Scientist: Which surface does this nanobody cover on its target, a DUF4180 domain-containing protein from Paenibacillus?

The target sequence is MKENTKLNTQTVKNLIWNEMNGFYEVESTKQQTLEFEKHLDSIPVQDYALVIDATKLKTFKPEILPILEYAYGFYRRFKIVIIIEPEFVSAGIQLKRIAKKVPDCNVQFMKTEEEAKILLRQEGWNV

The starting binder is EVQLVESGGGVVQPGGSLRLSCVASRIGYRLFKIAWYRQTPGNQRDWLATIYMFEGPEYADSVKGRFTVSRDNAKNTVYLQMNSLRPEDTALYYCRDILFDYWGQGTLVTVSS

In silico complex, binder last:
């Protein structure tokens, strides 16, 4: 999963802001997901917020679903996890369905980037 | 709530083989990252092997070449194949879901003449 901090014209401490956009290849999604998981071993992830901007996410192959389910599992290591909902309704339904399968899932779905920022500000992030 | 359940333990002679199984109590629960541990009478819990869904397995040096982890996704089961067993392999064997930190109750393996 590509690490992308759209707010990084100014550094935001303990925040990872990634985009999920377009249509993902299965093998590259798998590799990026595993690389992201490995990266978390090098940071104090329990102090981090994760935001995933999925607004431009389109439908994806069935083989992607287990990879996302796996990712939701390790997202539980973060203090806060926000997914900004896709404009494509079918993608949003799939993301929420995966969250229901994951025990003690900590993903919070927000409709807009501004809603995500409001939550982060309430929790002490400078966004 | 998810529980892991180990099975397949028993008594076997030195040089013998056993296959342990690990399943989840919840239907549809995916076993993404499962590790095997054993606990000897000295109250030591040792890591043995880890199997991943998307990567190859890893093994502790002490069991490499003798133990093999595998999975059957259709049965949603992870296996530990133990070959060339030795008396020092006598232990309580656990599977652990690393991702969610769930443990099983263990299955006893005894290697004795």
């Amino acid at each position: 999963m590509k690490e992308n901090t759209k707010l990084n014209t100014q550094t935001v401490k303990n925040l990872i802001w990634n985009e999920m956009n377009g249509f993902y290849e299965v093998e590259s999604t798998k590799q990026q997901t595993l690389e992201f998981e490995k990266h978390l071993d090098s940071i104090p992830v329990q102090d981090y917020a994760l935001v995933i901007d999925a607004t431009k996410l389109k439908t994806f192959k069935p083989e992607i679903l287990p990879i996302l389910e796996y990712a939701y599992g390790f997202y539980r290591r973060f203090k806060i996890v926000i997914i900004i909902e896709p404009e494509f309704v079918s993608a949003g339904i799939q993301l929420k369905r995966i969250a229901k399968k994951v025990p003690d899932c900590n993903v919070q779905f927000m409709k807009t980037e501004e809603e995500a920022k409001i939550l982060l500000r309430q929790e002490g992030w400078n966004v | 709530e998810v529980q892991l359940v180990e099975s397949g333990g028993g008594v076997v002679q030195p040089g013998g083989s056993l296959r342990l199984s690990c399943v989840a109590s919840r239907i549809g629960y995916r076993l993404f990252k499962i590790a095997w541990y054993r606990q000897t009478p000295g109250n030591q819990r040792d890591w043995l092997a880890t199997i991943y869904m998307f990567e190859g397995p890893e093994y502790a040096d002490s069991v490499k070449g003798r133990f093999t982890v595998s999975r059957d996704n259709a049965k949603n089961t992870v296996y530990l194949q133990m070959n060339s067993l030795r008396p020092e392999d006598t232990a309580l064997y656990y599977c652990r879901d690393i991702l969610f930190d769930y443990w099983g109750q263990g299955t006893l393996v005894t290697v004795s003449s």

Colleague: It covers a mostly helical face and a neighbouring loop, where hydrophobic side chains lie among charged ones. Every structure and every effect on binding here is a computed prediction, not a measurement. Numbering runs sequentially along each chain rather than by an antibody scheme.

Scientist: Each step starts from the best design so far, the parent. Do arginine 26 to phenylalanine and phenylalanine 32 to asparagine strengthen the binder's hold?

Colleague: No, predicted binding gets far weaker. In the parent's CDR1, Arg26 hydrogen-bonds to the backbone of target Lys101, and Phe32 rests against target Glu69 and Tyr70. The variant has no reliable placement. Losing either the hydrogen bond or the ring could be responsible.

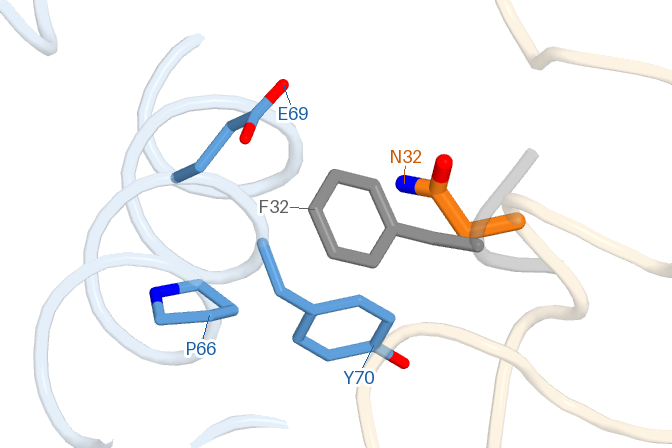
Phenylalanine 32 to asparagine, with the old side chain gray, the new one orange, and target Pro66, Glu69 and Tyr70 blue. Only one of the repeated predictions is pictured each time, with dashes for its possible hydrogen bonds; a bond that most other predictions lack is treated as absent in the text.

Scientist: Is binding diminished by tyrosine 29 to aspartate, arginine 30 to lysine, glutamate 55 to aspartate and leucine 99 to arginine?

Colleague: Yes, greatly, in the prediction, and the pose becomes uncertain. The parent's Tyr29 touches target Pro103, its Arg30 forms a salt bridge with target Glu69, and its Glu55 meets target Leu34. Binder Leu99, in CDR3, nestles against target Tyr70, Gly73 and Phe74, probably a poor place for a charge.

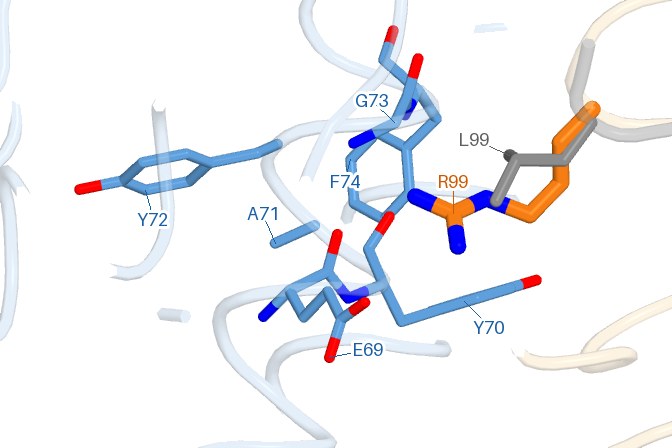
Leucine 99 to arginine, laid onto the parent's pose, with target Glu69 through Phe74.

Scientist: Is glycine 28 to threonine a favourable replacement?

Colleague: No, it is predicted to be unfavourable. Neither residue at this CDR1 position keeps a steady contact with the target, so the contacts don't explain the loss.

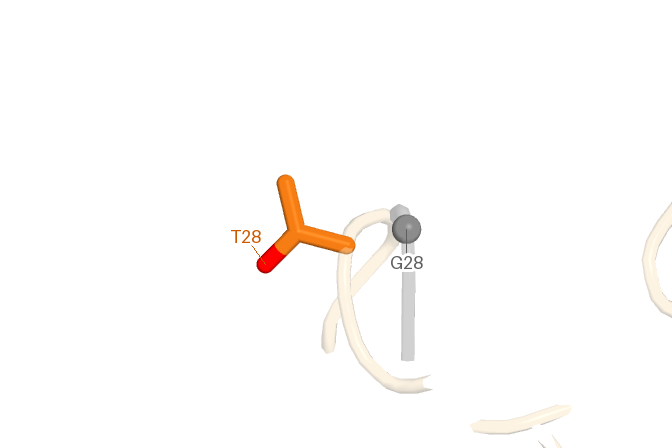
Glycine 28 to threonine, with no target residue near enough to draw.

Scientist: Estimate whether phenylalanines 32, 54 and 100 to asparagine, with leucine 99 to isoleucine, improve, impair or maintain binding.

Colleague: They likely impair it severely, with no dependable pose. In CDR2, binder Phe54 lies among target Lys30, Leu34, Pro66, Ile67 and Tyr70. In CDR3, Phe100 covers target Gly73, Arg76, Val102 and Pro103. Small polar amides presumably cannot stand in for these rings and binder Phe32, though no replacement is isolated.

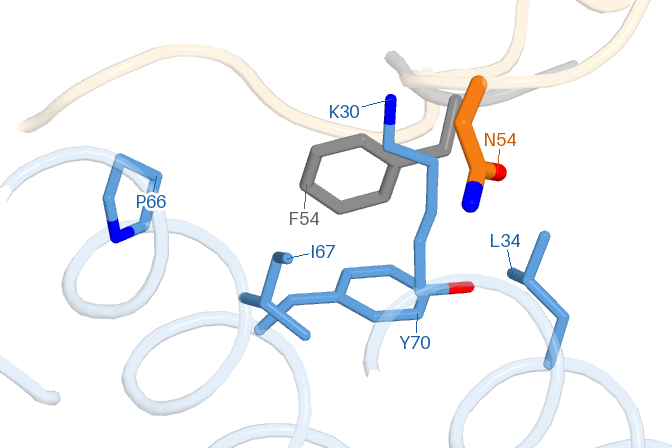
Phenylalanine 54 to asparagine, laid onto the parent's pose, with target Lys30, Leu34, Pro66, Ile67 and Tyr70.

Scientist: Is complex formation favoured or disfavoured by phenylalanine 54 to leucine alone?

Colleague: Strongly disfavoured, by prediction, and the binder has no convincing placement. Leucine is still hydrophobic, so the site between target Leu34, Pro66 and Tyr70 appears to need more than that, perhaps the reach and flat shape of a phenyl ring.

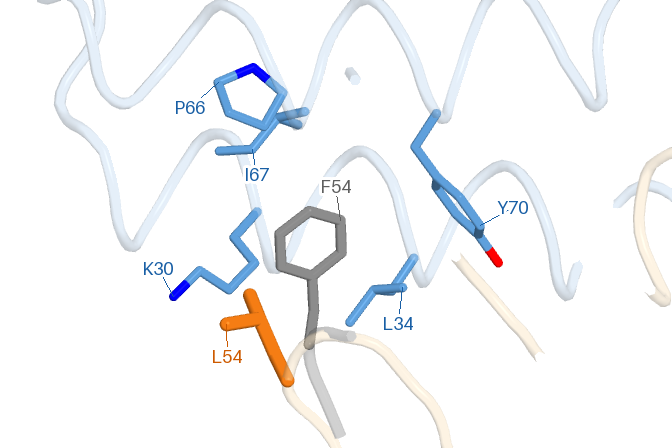
Phenylalanine 54 to leucine, laid onto the parent's pose, with target Lys30, Leu34, Pro66, Ile67 and Tyr70.

Scientist: Does phenylalanine 100 to arginine strengthen the hold?

Colleague: No, modelled binding gets much weaker, and the pose is unreliable. The parent's ring lies against target Arg76, Val102 and Pro103. Arginine would bring a positive charge beside another and onto nonpolar surface, a plausible mismatch.

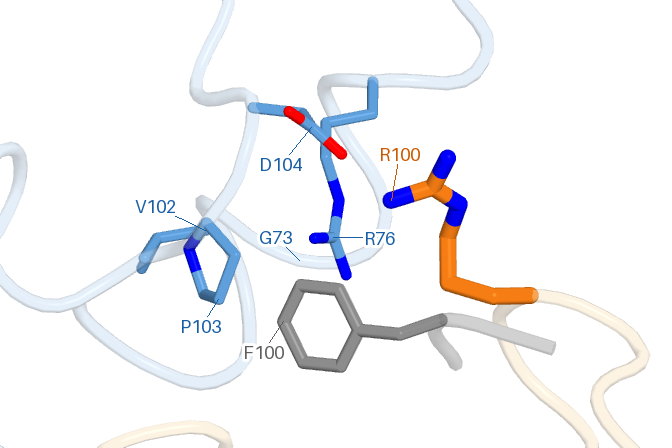
Phenylalanine 100 to arginine, with target Gly73, Arg76, Val102, Pro103 and Asp104.

Scientist: Is binding diminished with phenylalanine 32 to leucine, lysine 33 to glutamate, phenylalanine 54 to tyrosine and tyrosine 102 to threonine?

Colleague: Yes, predicted binding is sharply diminished. Binder Lys33 pairs with target Glu37 in the parent, and glutamate could turn that attraction into repulsion. The binder also loses the rings of Phe32 and of Tyr102, which touches target Pro103, and gains a hydroxyl at 54. No trustworthy pose emerges, and the causes stay entangled.

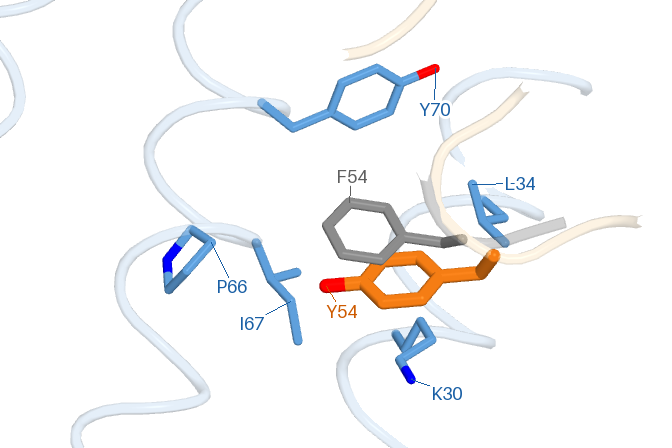
Phenylalanine 54 to tyrosine, laid onto the parent's pose, with target Lys30, Leu34, Pro66, Ile67 and Tyr70.

Scientist: Could you say whether glutamate 55 to glutamine is favourable?

Colleague: Yes, it is predicted to be favourable, and this variant becomes the parent. Both side chains at this CDR2 position lean on target Leu34, so contacts alone don't account for it. A neutral amide may sit more comfortably than a charge beside leucine, on a surface that also carries target Glu37.

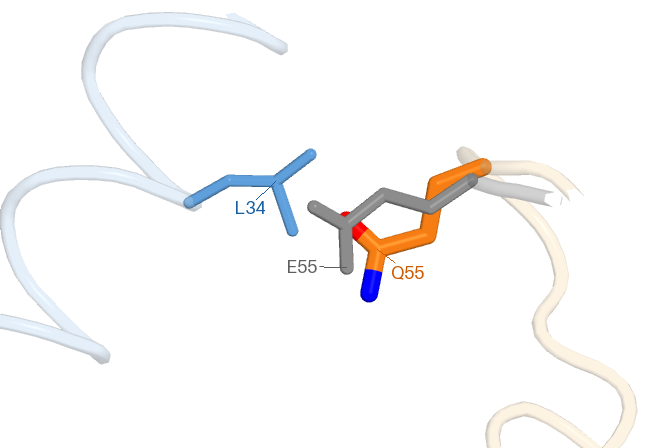
Glutamate 55 to glutamine, with target Leu34.

Scientist: What is your estimate for lysine 33 to asparagine, leucine 99 to tryptophan, phenylalanine 100 to tyrosine and tyrosine 102 to threonine?

Colleague: They likely impair binding greatly, leaving the placement in doubt. Asparagine cannot keep the salt bridge to target Glu37, and tryptophan may be too bulky against target Tyr70, Gly73 and Phe74. The replacements at binder 100 and 102, both beside target Pro103, cannot be judged separately here.

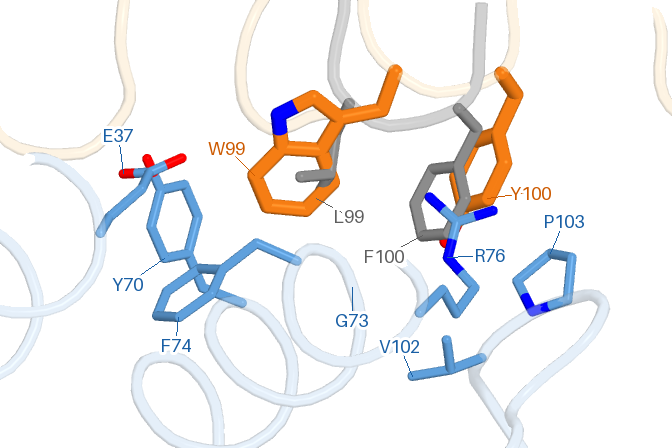
Leucine 99 to tryptophan and phenylalanine 100 to tyrosine, with target residues including Tyr70, Gly73, Phe74, Arg76 and Pro103.

Scientist: Is complex formation favoured or disfavoured by tyrosine 29 to phenylalanine with phenylalanine 100 to tyrosine?

Colleague: Favoured, in the prediction, and both carry forward. Binder Phe29 still meets target Pro103, while binder Tyr100 keeps the contacts with target Gly73, Arg76, Val102 and Pro103. One ring loses a hydroxyl and the other gains one, but no new contact explains the gain, and neither can take sole credit.

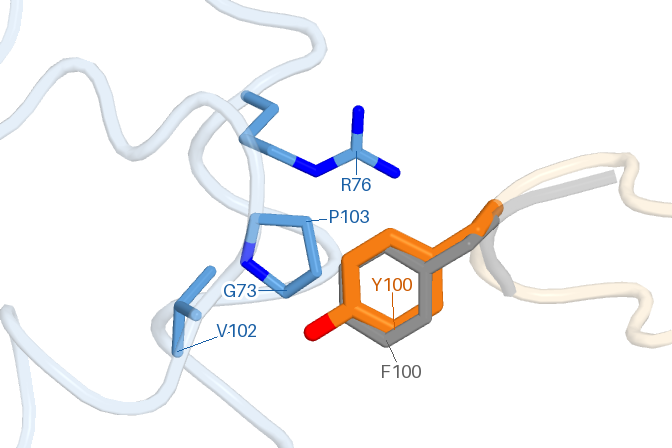
Phenylalanine 100 to tyrosine, with target Gly73, Arg76, Val102 and Pro103.

Scientist: Does phenylalanine 29 to isoleucine strengthen the hold?

Colleague: No, predicted binding stays roughly where it is, so the parent keeps Phe29. Isoleucine also rests on target Pro103, suggesting that this contact needs nonpolar surface more than a ring. Binder Gln55 loses touch with target Leu34, and binder Tyr100 with target Gly73, at no evident net cost.

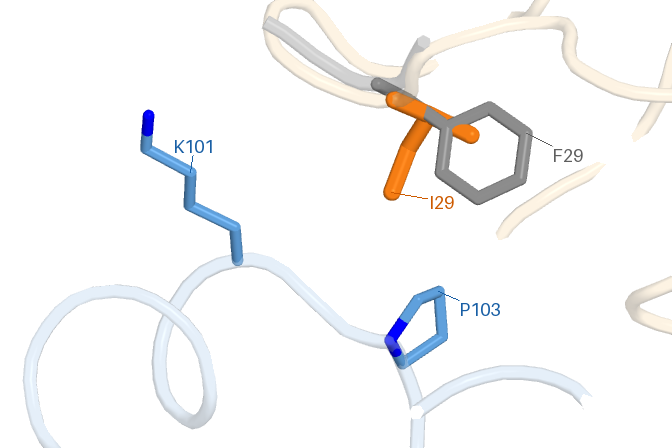
Phenylalanine 29 to isoleucine, with target Lys101 and Pro103.

Scientist: Is binding diminished by tyrosine 52 to arginine, glutamine 55 to glycine, isoleucine 98 to leucine and tyrosine 100 to phenylalanine?

Colleague: Yes, computed binding is diminished, despite added contacts. Binder Tyr52 has no steady partner, whereas Arg52 forms a salt bridge with target Glu37 and a hydrogen bond with target Tyr70. Binder Lys33 and Met53 also gain contact with target Tyr70 and Pro66, respectively. Position 98 stays off the target and 100 keeps its partners, but binder Gly55 only grazes target Leu34. Lost packing or a looser CDR2 may outweigh the gains.

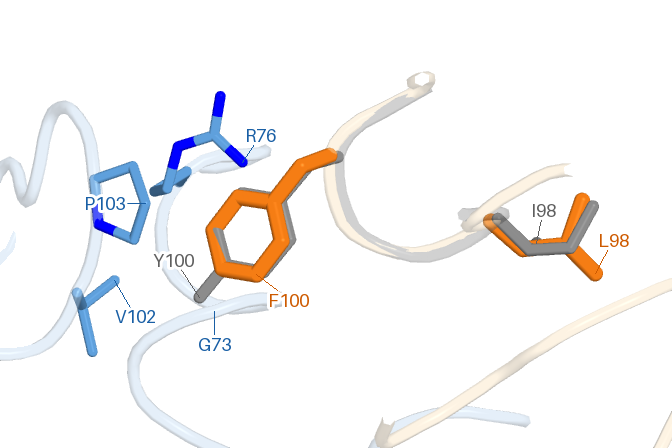
Tyrosine 100 to phenylalanine and isoleucine 98 to leucine, with target Gly73, Arg76, Val102 and Pro103.

Scientist: Are glycine 28 to threonine, tyrosine 52 to histidine, glutamate 58 to lysine and isoleucine 98 to leucine favourable together?

Colleague: Yes, they are predicted to be favourable, and all four enter the parent. Binder His52 lies against target Tyr70 and hydrogen-bonds to it, which the tyrosine does not steadily do. That is a plausible source of the gain, though it isn't isolated. Binder Thr28, Lys58 and Leu98 make no lasting target contact, and Gly28's faint touch on target Glu69 disappears. Thr28, unfavourable alone earlier, may simply be carried along.

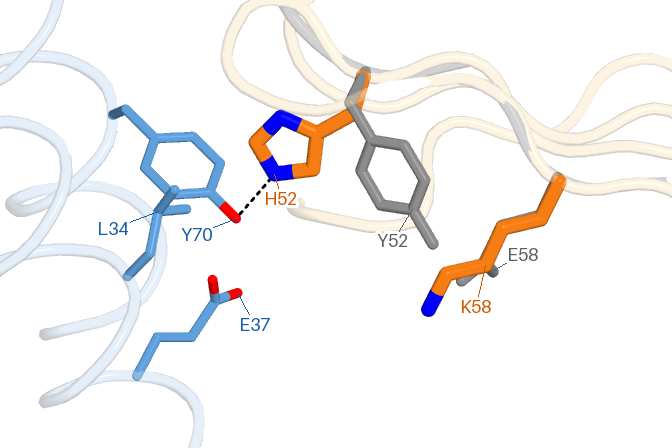
Tyrosine 52 to histidine and glutamate 58 to lysine, with target Leu34, Glu37 and Tyr70.

Scientist: Estimate the effect of phenylalanine 29 to tryptophan, phenylalanine 54 to tyrosine, tyrosine 100 to aspartate and tyrosine 102 to serine.

Colleague: They likely impair binding heavily, and no credible pose remains. Aspartate removes the ring covering target Val102 and Pro103, while a hydroxyl at binder 54 may fit poorly near target Leu34 and Ile67. The size changes at binder 29 and 102, beside target Pro103, could also contribute.

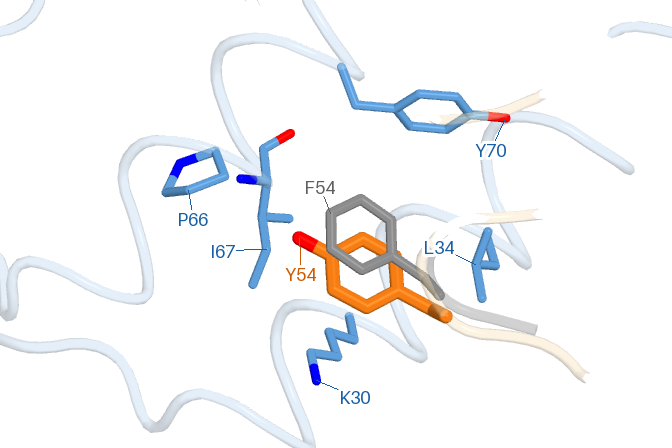
Phenylalanine 54 to tyrosine, laid onto the parent's pose, with target Lys30, Leu34, Pro66, Ile67 and Tyr70.

Scientist: Do arginine 30 to tyrosine, phenylalanine 54 to leucine, leucine 99 to phenylalanine and tyrosine 102 to leucine favour or disfavour complex formation?

Colleague: They are predicted to disfavour it strongly, with an unsettled pose. Leucine at binder 54 is already damaging alone and may be enough. Tyrosine also cannot reproduce the salt bridge to target Glu69, and a ring at binder 99 may crowd target Tyr70 and Phe74.

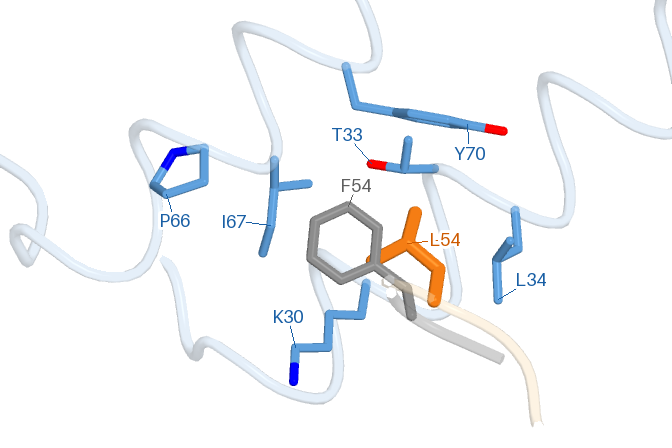
Phenylalanine 54 to leucine, with target Lys30, Thr33, Leu34, Pro66, Ile67 and Tyr70.

Scientist: Do arginine 30 to serine, phenylalanine 32 to tryptophan, tyrosine 100 to leucine and tyrosine 102 to glutamine strengthen the hold?

Colleague: No, modelled binding gets far weaker. Binder Ser30 only brushes target Glu69, without the salt bridge, and binder Leu100 keeps target Arg76 and Pro103 but loses Gly73 and Val102. Binder Trp32 retains the old ring's partners, while Gln102 makes no steady contact. Elsewhere, binder Phe29 gains target Glu69 and Val102, but binder Phe54 slips off target Pro66. The losses apparently dominate.

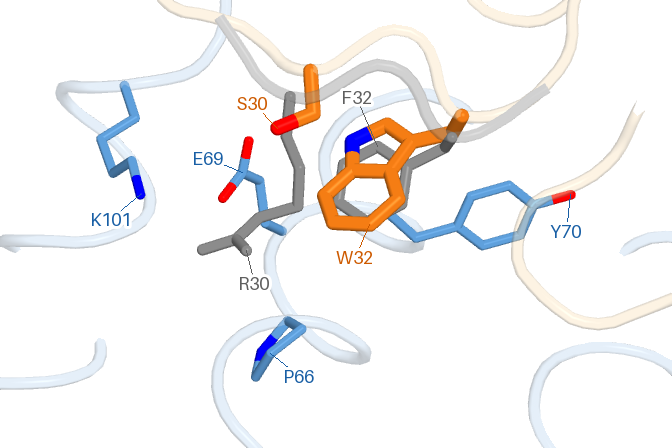
Phenylalanine 32 to tryptophan and arginine 30 to serine, with target Pro66, Glu69, Tyr70 and Lys101.

Scientist: Is binding diminished by phenylalanine 32 to leucine with histidine 52 to aspartate?

Colleague: Yes, it is predicted to fall a long way. Binder Leu32 still reaches target Glu69 and Tyr70, but both it and binder Phe54 lose target Pro66. Binder Asp52 gives up histidine's packing and hydrogen bond with target Tyr70, and may be repelled by target Glu37. A new contact between binder Lys33 and target Tyr70 seems not to compensate.

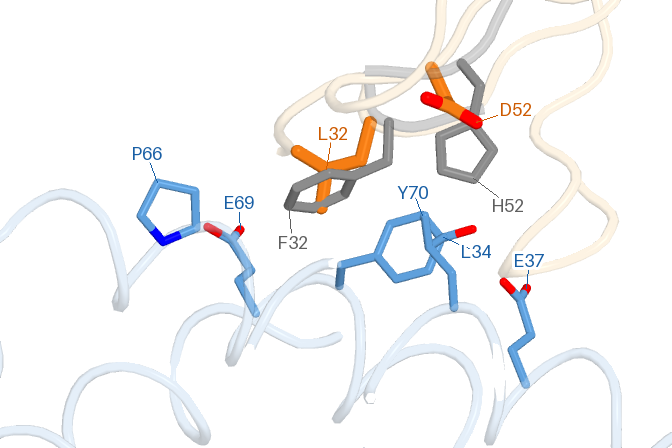
Phenylalanine 32 to leucine and histidine 52 to aspartate, with target Leu34, Glu37, Pro66, Glu69 and Tyr70.

Scientist: Which design comes out best overall?

Colleague: The one carrying Thr28, Phe29, His52, Gln55, Lys58, Leu98 and Tyr100. Its interface is confidently modelled, and it is predicted to bind far better than the starting binder.

Its sequence is EVQLVESGGGVVQPGGSLRLSCVASRITFRLFKIAWYRQTPGNQRDWLATIHMFQGPKYADSVKGRFTVSRDNAKNTVYLQMNSLRPEDTALYYCRDLLYDYWGQGTLVTVSS

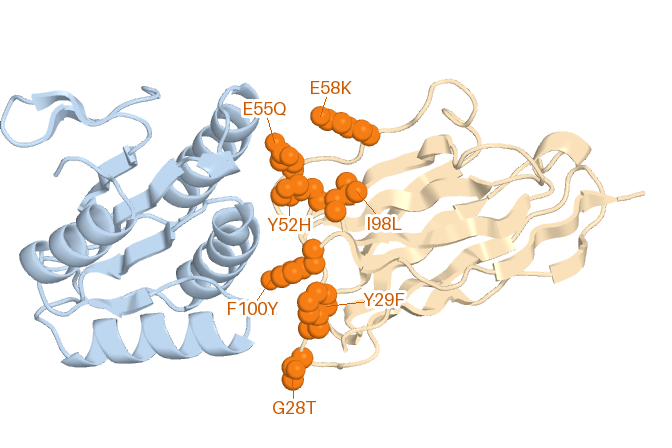
The whole final complex, with the target pale blue, the binder pale orange and side chains that differ from the start as orange spheres.

Scientist: What does this target want from a binder?

Colleague: The predictions favour rings and hydrophobic side chains gathered around target Tyr70. On the binder, that means Phe54 reaching between target Leu34 and Pro66, Phe32 against target Pro66 and Glu69, and Leu99 over target Gly73 and Phe74, with a backbone hydrogen bond to target Arg76. Tyrosine or phenylalanine at binder 100 extends the cover to target Val102 and Pro103. The evidence is most direct at 54 and 100, where single replacements are very costly.

Around that core, the favoured design pairs binder Arg30 with target Glu69 and binder Lys33 with target Glu37, and hydrogen-bonds binder His52 to target Tyr70, though support for these comes from combined replacements. Glutamine is preferred to glutamate at binder 55, and either phenylalanine or isoleucine serves at 29. The predictions argue against shrinking the core rings, putting charges in the nonpolar sites, giving up the salt bridges, or assuming that extra contacts make a better design.